# Side-chain swaps in a minibinder for a GNAT family N-acetyltransferase

The target is a bacterial GNAT family N-acetyltransferase.

Target sequence: MSTEIERRAITDDDLPFLSRLYASTREEELAPLPWSDEQKRVFLEQQFNAQHVFYQQQFPDAVFDVLLVGGEPAGRLYLVRWTREIRIVDIALLPEFRGRGLGGGLLEGILDEGRREGKKVSIHVERNNPAMHLYRRLGFVDVEDKGVYLLMEWQPEA

Starting minibinder: GYREARERLAEAIRRIQEHVRKNKGSAADDAKFRELVADYQKHAVEVWSYALLGSPEEFERERLGL

Computed backbone of the complex, before any changes:
Amino acid sequence: MSTEIERRAITDDDLPFLSRLYASTREEELAPLPWSDEQKRVFLEQQFNAQHVFYQQQFPDAVFDVLLVGGEPAGRLYLVRWTREIRIVDIALLPEFRGRGLGGGLLEGILDEGRREGKKVSIHVERNNPAMHLYRRLGFVDVEDKGVYLLMEWQPEA
Amino acid sequence: GYREARERLAEAIRRIQEHVRKNKGSAADDAKFRELVADYQKHAVEVWSYALLGSPEEFERERLGL
């Protein structure tokens, strides 16, 4: 039984899962805040809904996939492929699927596509994102520091 | 521009945190909290527009039609 990740397009039936996934990426950030559980839930739900609408509106040509491991929803991978660039709009795994090499494998596959197509690969990474070291290890470099977000890029070899 | 959007977002989160600090033990249905979160959300969308659609400088000049 290999640890193979499958992809399929999101549907509206995935929204509860995608909302839970979003919340899982923000739990540590919200943990020290003196907010009630309900306040945290309201904040995260509203932020997910706004982000979901924003992504659908601003990246109409993107591929929005749910990631599946063993048939179970495990994450999301949102990519847009431009003429010279593959933009990772969003990549996330549920906590139980992190730390198993799955994220690195997904990124390697995207970089292999960039290599084959002669395209750079880019991502905006929040400054406190623990995956920062993984991006650097894979060869992403810092392009622009905008405070909350850092734009990182990977270039195929010449 | 992007700097101003980030400043507005930072102010919006401060308002939420200030409200929570002053109203510890508030009822579960906190209408003011929801109002402040909605305001935060508006500014978050502005920041996302600048940050996530490309280089902020390139985005401002080229994609916004300036």
């Amino acid at each position: 039984m290999s640890t193979e990740i499958e992809r399929r397009a999101i549907t509206d039936d995935d929204l509860p899962f995608l909302s839970r996934l979003y919340a899982s990426t923000r739990e540590e950030e919200l943990a020290p805040l003196p907010w009630s559980d309900e306040q945290k839930r309201v904040f995260l739900e509203q932020q997910f809904n706004a982000q979901h609408v924003f992504y659908q509106q601003q990246f109409p040509d993107a591929v929005f996939d749910v990631l599946l491991v063993g048939g179970e929803p495990a994450g999301r991978l949102y990519l847009v492929r431009w003429t010279r660039e593959i933009r990772i709009v969003d990549i996330a795994l549920l906590p139980e699927f992190r730390g198993r090499g799955l994220g690195g494998g997904l990124l390697e596959g995207i970089l292999d596509e960039g290599r084959r197509e002669g395209k750079k690969v880019s991502i905006h990474v929040e400054r406190n994102n623990p995956a920062m070291h993984l991006y650097r290890r894979l060869g992403f470099v810092d392009v622009e520091d905008k405070g909350v977000y850092l734009l990182m890029e990977w270039q195929p070899e010449a | 521009g992007y700097r101003e959007a980030r400043e507005r977002l930072a102010e919006a989160i401060r308002r939420i945190q200030e409200h929570v600090r002053k109203n510890k033990g508030s009822a579960a249905d906190d209408a003011k909290f929801r109002e402040l979160v909605a305001d935060y959300q508006k500014h978050a969308v502005e920041v996302w527009s600048y940050a996530l659609l490309g280089s902020p400088e390139e985005f401002e000049r080229e994609r916004l039609g300036l």

All structures and binding effects here are computed predictions, which only experiments could confirm.

## 1. P56W

Swapping helix 3's proline for tryptophan, P56W, makes predicted binding far weaker. Binder Pro56 has no lasting contact with the target, and the variant cannot be placed reliably, so contacts offer no explanation. The starting design remains the reference, the best design so far.

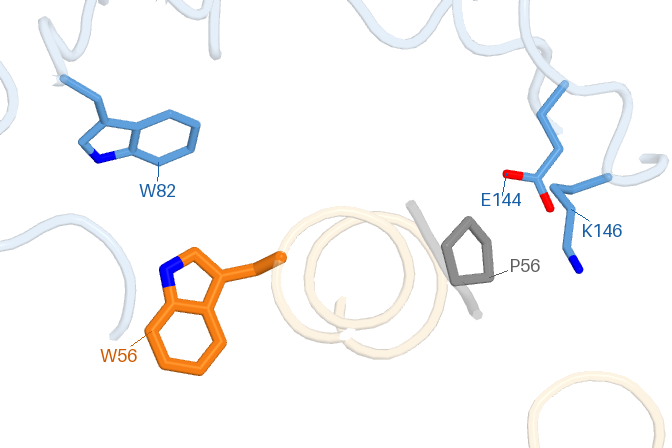
P56W overlaid on the earlier pose near target Trp82, Glu144 and Lys146, with the old side chain gray, the new one orange and target residues blue. The close-ups each come from a single predicted structure, whose polar contacts are dashed; the text counts only contacts that most of the models share.

## 2. V37H

With V37H in helix 2, predicted binding is much weaker. Binder Val37 rests against target Phe43 and Gln46, while the histidine version has no dependable pose. A larger, polar ring probably fits poorly where a compact hydrophobic group sat. Valine stays.

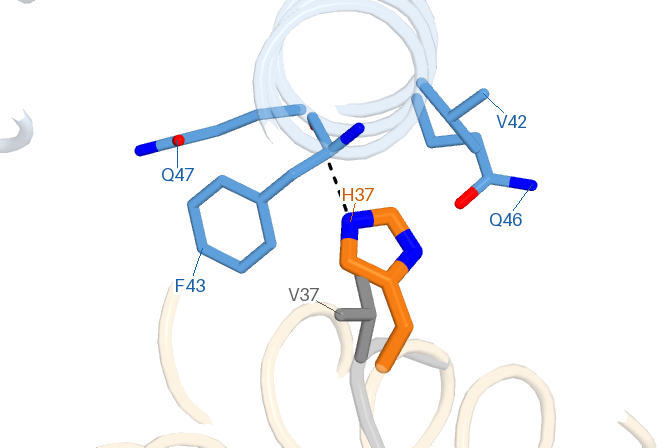
V37H beside target Val42, Phe43, Gln46 and Gln47.

## 3. W48Y and E57F

This candidate pairs W48Y in helix 2 with E57F in helix 3, and predicted binding weakens sharply. Binder Trp48 spans target Ala50, Gln51 and Phe54, but the smaller tyrosine keeps only Phe54. Binder position 57, previously free, now meets target Gln47.

The pose shifts, with binder Arg61 gaining salt bridges while Tyr2, Ile13 and Ala51 lose contacts. Either swap could be responsible, and neither is kept.

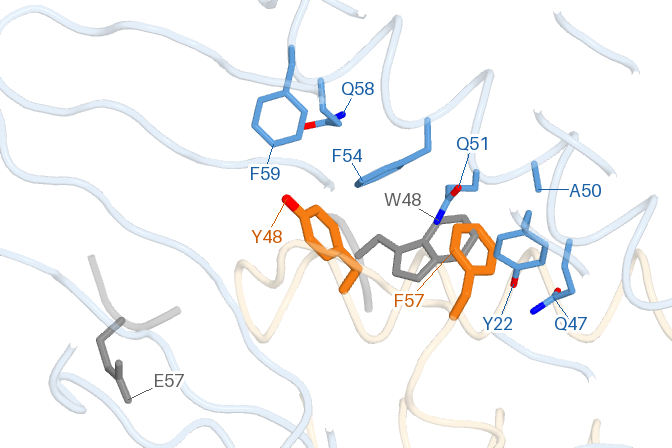
W48Y and E57F among target residues including Gln47, Ala50, Gln51 and Phe54.

## 4. Y40F

Removing a hydroxyl from helix 2 with Y40F leaves predicted binding about the same. Both rings lie against target Phe43 and Gln47, suggesting that the ring matters more than its polar tip. Binder Gln41 adds a hydrogen bond to the backbone of target Gln46, without evident benefit. The reference keeps tyrosine.

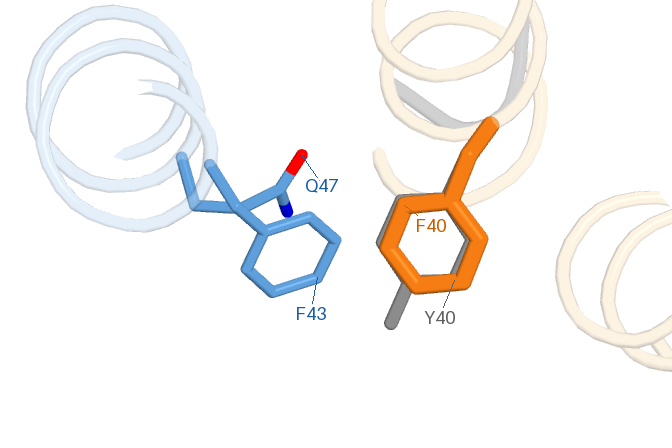
Y40F next to target Phe43 and Gln47.

## 5. A44L

A44L, in helix 2, gives stronger predicted binding. Binder Ala44 hardly reaches target Gln47, whereas leucine settles against it, plausibly filling spare room. Even a polar residue like glutamine offers methylene groups for such packing. Farther away, binder Glu62 gains contact with target Trp82. This candidate becomes the reference.

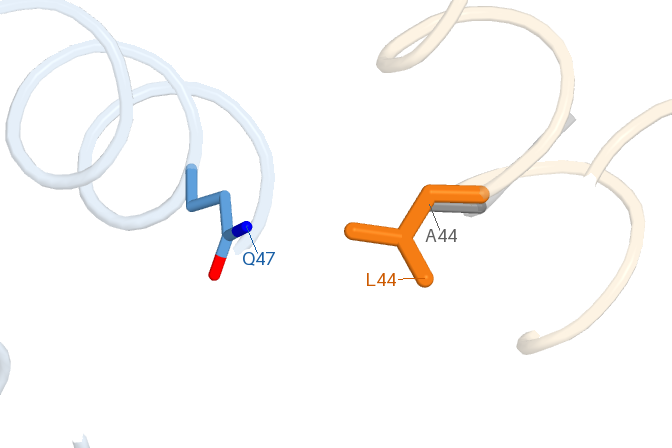
A44L with target Gln47.

## 6. S49Y and G65K

Predicted binding is far weaker with S49Y in helix 2 and G65K in the binder's final loop. Serine and tyrosine alike only graze target Phe54. Lys65 loses the backbone hydrogen bond that glycine makes to target Arg84, and binder Glu62 and Arg63 come away from target Trp82.

Glycine may allow a backbone shape that lysine resists, though the pairing leaves the cause uncertain. Both swaps are dropped.

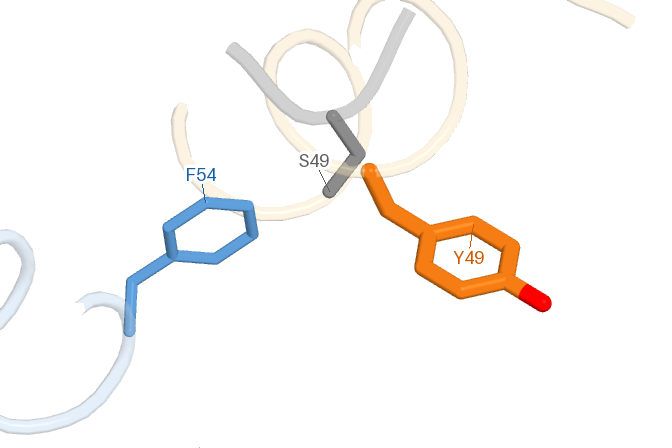
S49Y near target Phe54, with the old binder overlaid on the new pose.

## 7. E62K

E62K reverses a charge in helix 3, and predicted binding is essentially unchanged. Both side chains lean on target Trp82. Glutamate's salt bridge to target Arg87 gives way to one between lysine and target Glu85, but lysine also sits near the target's positive Arg87 and Lys120. Gains and costs may cancel, and the reference stands.

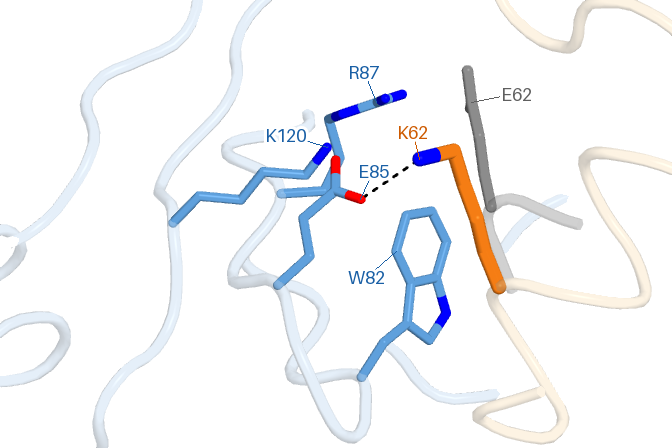
E62K amid target Trp82, Glu85, Arg87 and Lys120.

## 8. E62R

Arginine at the same position, E62R, makes predicted binding stronger. It keeps the contact with target Trp82 and forms salt bridges to both Glu85 and Glu153. Its broad guanidinium group, reaching an acid that lysine misses, may outweigh repulsion from target Arg87 and Lys120.

Elsewhere, binder Tyr40 picks up packing with target Gln47, binder Arg63 makes a backbone hydrogen bond with target Thr83, and binder Glu58 approaches the similarly charged target Glu144. E62R joins A44L in the reference.

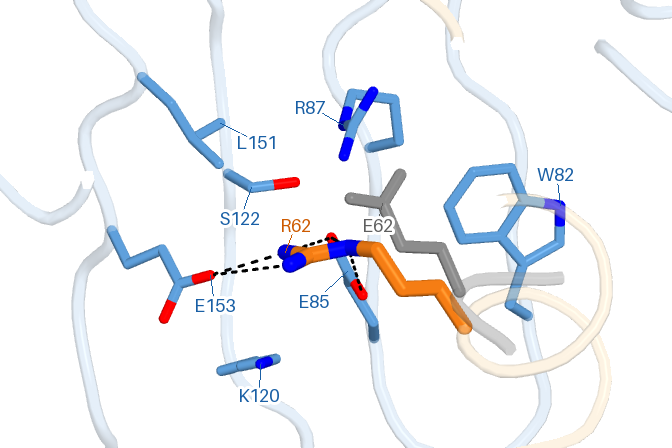
E62R with target residues including Trp82, Glu85, Arg87, Lys120 and Glu153.

## 9. D30K and Q41V

Two helix 2 swaps, D30K and Q41V, together strengthen predicted binding. Binder Asp30 brushes target Gln39, while Lys30 has no persistent partner. Binder Gln41 contacts target Gln46 and Ala50, and valine instead sits against Gln46 and Gln47.

A compact nonpolar group may suit that stretch of helix, but the charge reversal could also contribute. Both swaps enter the reference.

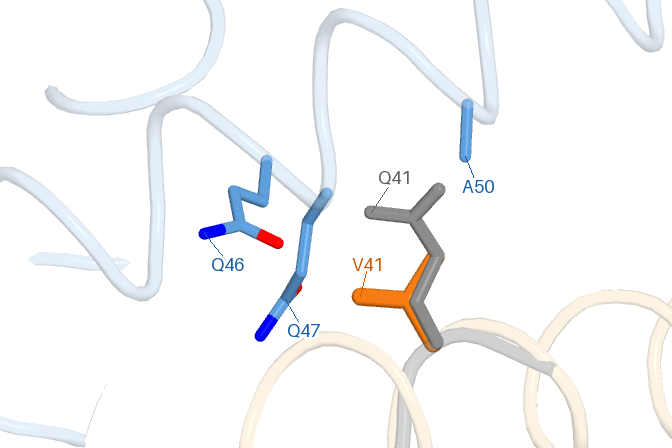
Q41V alongside target Gln46, Gln47 and Ala50.

## 10. F33A

Trimming a helix 2 ring with F33A weakens predicted binding. Binder Phe33 covers target Trp35, Gln39 and Val42, and alanine holds none of them. The likely cost is leaving this largely hydrophobic patch less covered. Phenylalanine is retained.

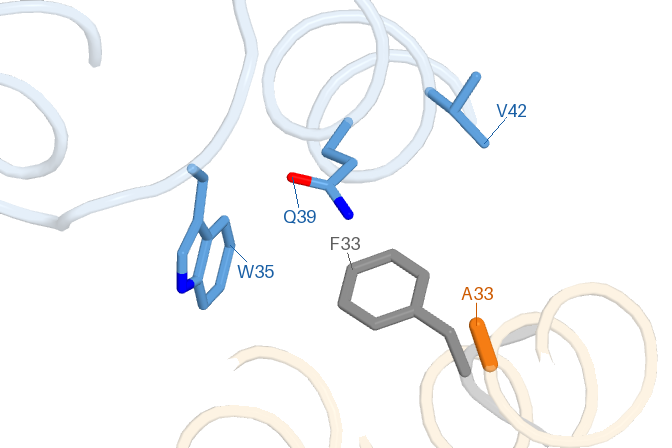
F33A by target Trp35, Gln39 and Val42.

## 11. S49T

Predicted binding holds steady with S49T in helix 2. Threonine, like serine, merely skims target Phe54, so its extra methyl group appears to find little to do. The reference keeps serine.

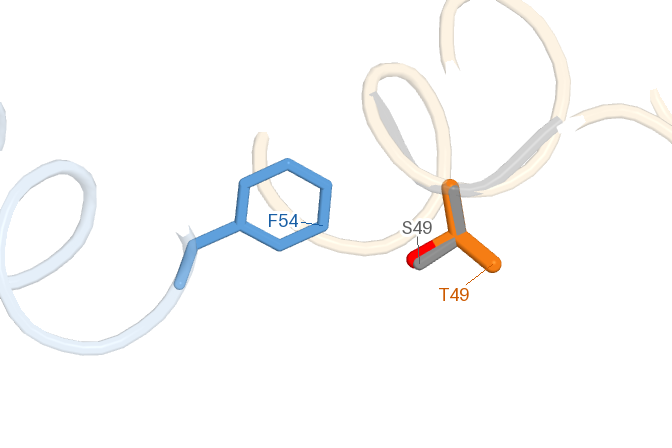
S49T beside target Phe54.

## 12. I13V and R62L

Combining I13V in helix 1 with R62L in helix 3 yields weaker predicted binding. Valine, one carbon smaller, loses isoleucine's hold on target Trp35 and Phe43. Leucine still meets target Trp82 but cannot form salt bridges with Glu85 and Glu153. Either loss could account for the result, and neither swap carries forward.

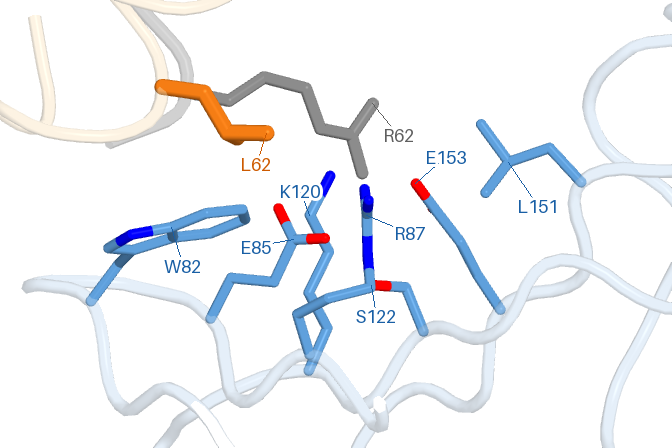
R62L among target residues including Trp82, Glu85 and Glu153.

## 13. I16E and V20K

I16E and V20K put charges into helix 1, and predicted binding becomes far weaker. Binder Ile16 and Val20 both nestle against target Trp35, also touching Phe43 and Gln39 respectively. Glu16 has no stable contact, and Lys20 only just reaches Gln39.

Binder Ile13 also loses target Phe43, and hydrogen bonds from binder Tyr2 and Ala51 to target Lys146 disappear, despite new packing by binder Val47 and Tyr50. The aromatic patch probably prefers hydrophobic partners, although the two swaps cannot be judged separately. Both are discarded.

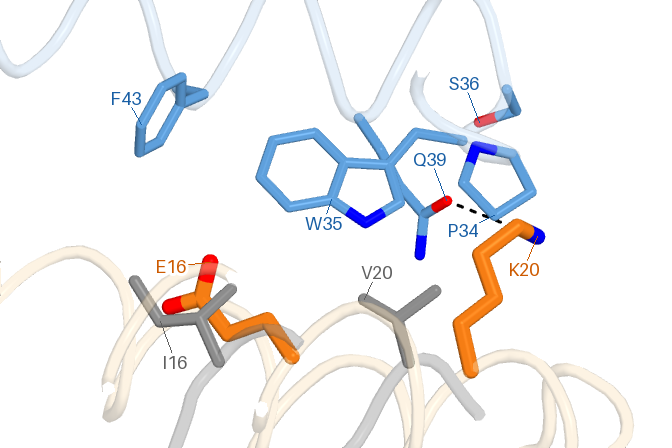
I16E and V20K near target residues including Trp35, Gln39 and Phe43.

## 14. V41A

After V41A in helix 2, predicted binding is much the same. Valine's packing on target Gln46 and Gln47 becomes a light touch on Gln46 and Ala50. That packing therefore seems dispensable, and candidate 9's gain may owe more to removing glutamine or to D30K. Val41 stays in the reference.

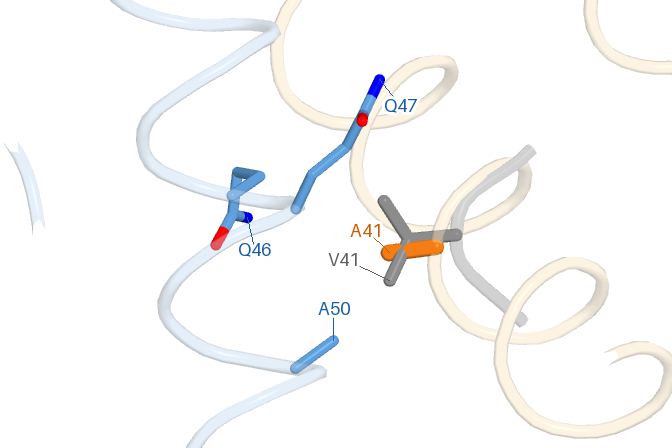
V41A with target Gln46, Gln47 and Ala50.

## 15. F33Y

Adding a hydroxyl in helix 2, F33Y, makes little difference to predicted binding. Tyrosine keeps target Gln39 and Val42, gives up Trp35 and forms a hydrogen bond to the Gln39 backbone. This looks like an even trade, and the reference is unchanged.

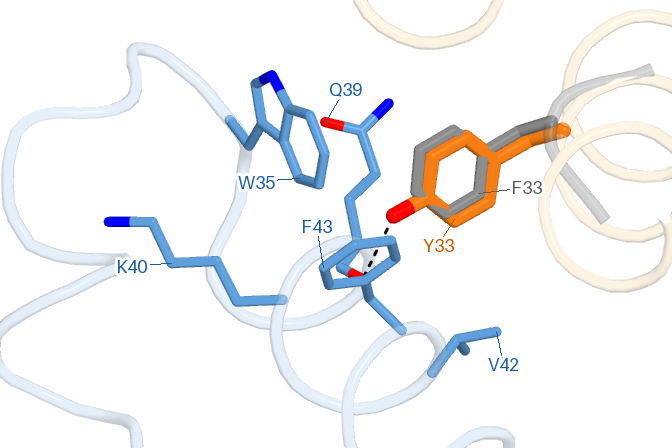
F33Y next to target residues including Trp35, Gln39 and Val42.

## 16. R6A

R6A in helix 1 leaves predicted binding roughly level. Binder Arg6 makes only glancing contact with target Gly147, so alanine probably has little to lose. Binder Tyr2 moves from target Lys146 to Gly147 and Val148, and binder Ala51 loses its hydrogen bond to Lys146, with no apparent net cost. The swap is not kept.

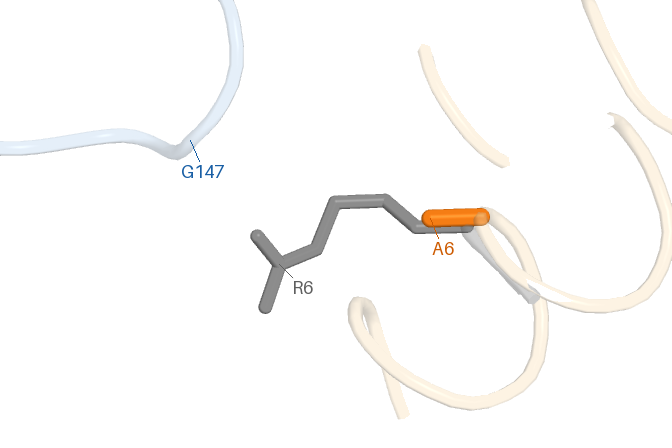
R6A near target Gly147.

## The resulting design

The best design overall is candidate 9, carrying D30K, Q41V, A44L and E62R. Its predicted binding is far stronger than the starting design's, and its interface is modelled with confidence.

Final sequence: GYREARERLAEAIRRIQEHVRKNKGSAADKAKFRELVADYVKHLVEVWSYALLGSPEEFERRRLGL

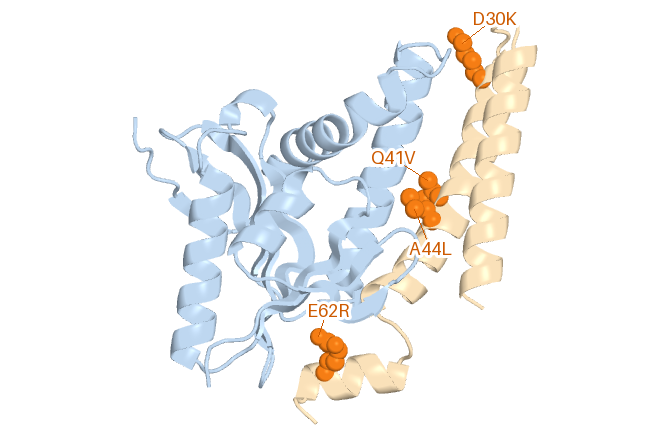
The final complex, with the target pale blue, the binder pale orange and side chains that differ from the start as orange spheres.

## What this target wants from a binder

The predictions favor hydrophobic cover over target Trp35 and Phe43, supplied by binder Ile13, Ile16, Val20, Phe33, Val37 and Tyr40. Phenylalanine and tyrosine serve about equally at 33 and 40, while leucine at 44 reaches target Gln47 better than alanine does.

Farther along, binder Trp48 and Leu53 meet target Phe54, and binder Ala51 and Leu52 meet target His124 and Tyr149, though no single swap tests these contacts. At binder position 62, arginine is favored, lying against target Trp82 while pairing with Glu85 and Glu153. There is some freedom to use alanine at binder positions 6 and 41, or threonine at 49.

The predictions argue against histidine at binder position 37, alanine at 33 and tryptophan in place of Pro56. Paired swaps also suggest caution about charging positions 16 and 20, shrinking Ile13 or Trp48, removing Arg62's charge, or replacing Gly65, whose backbone bonds to target Arg84.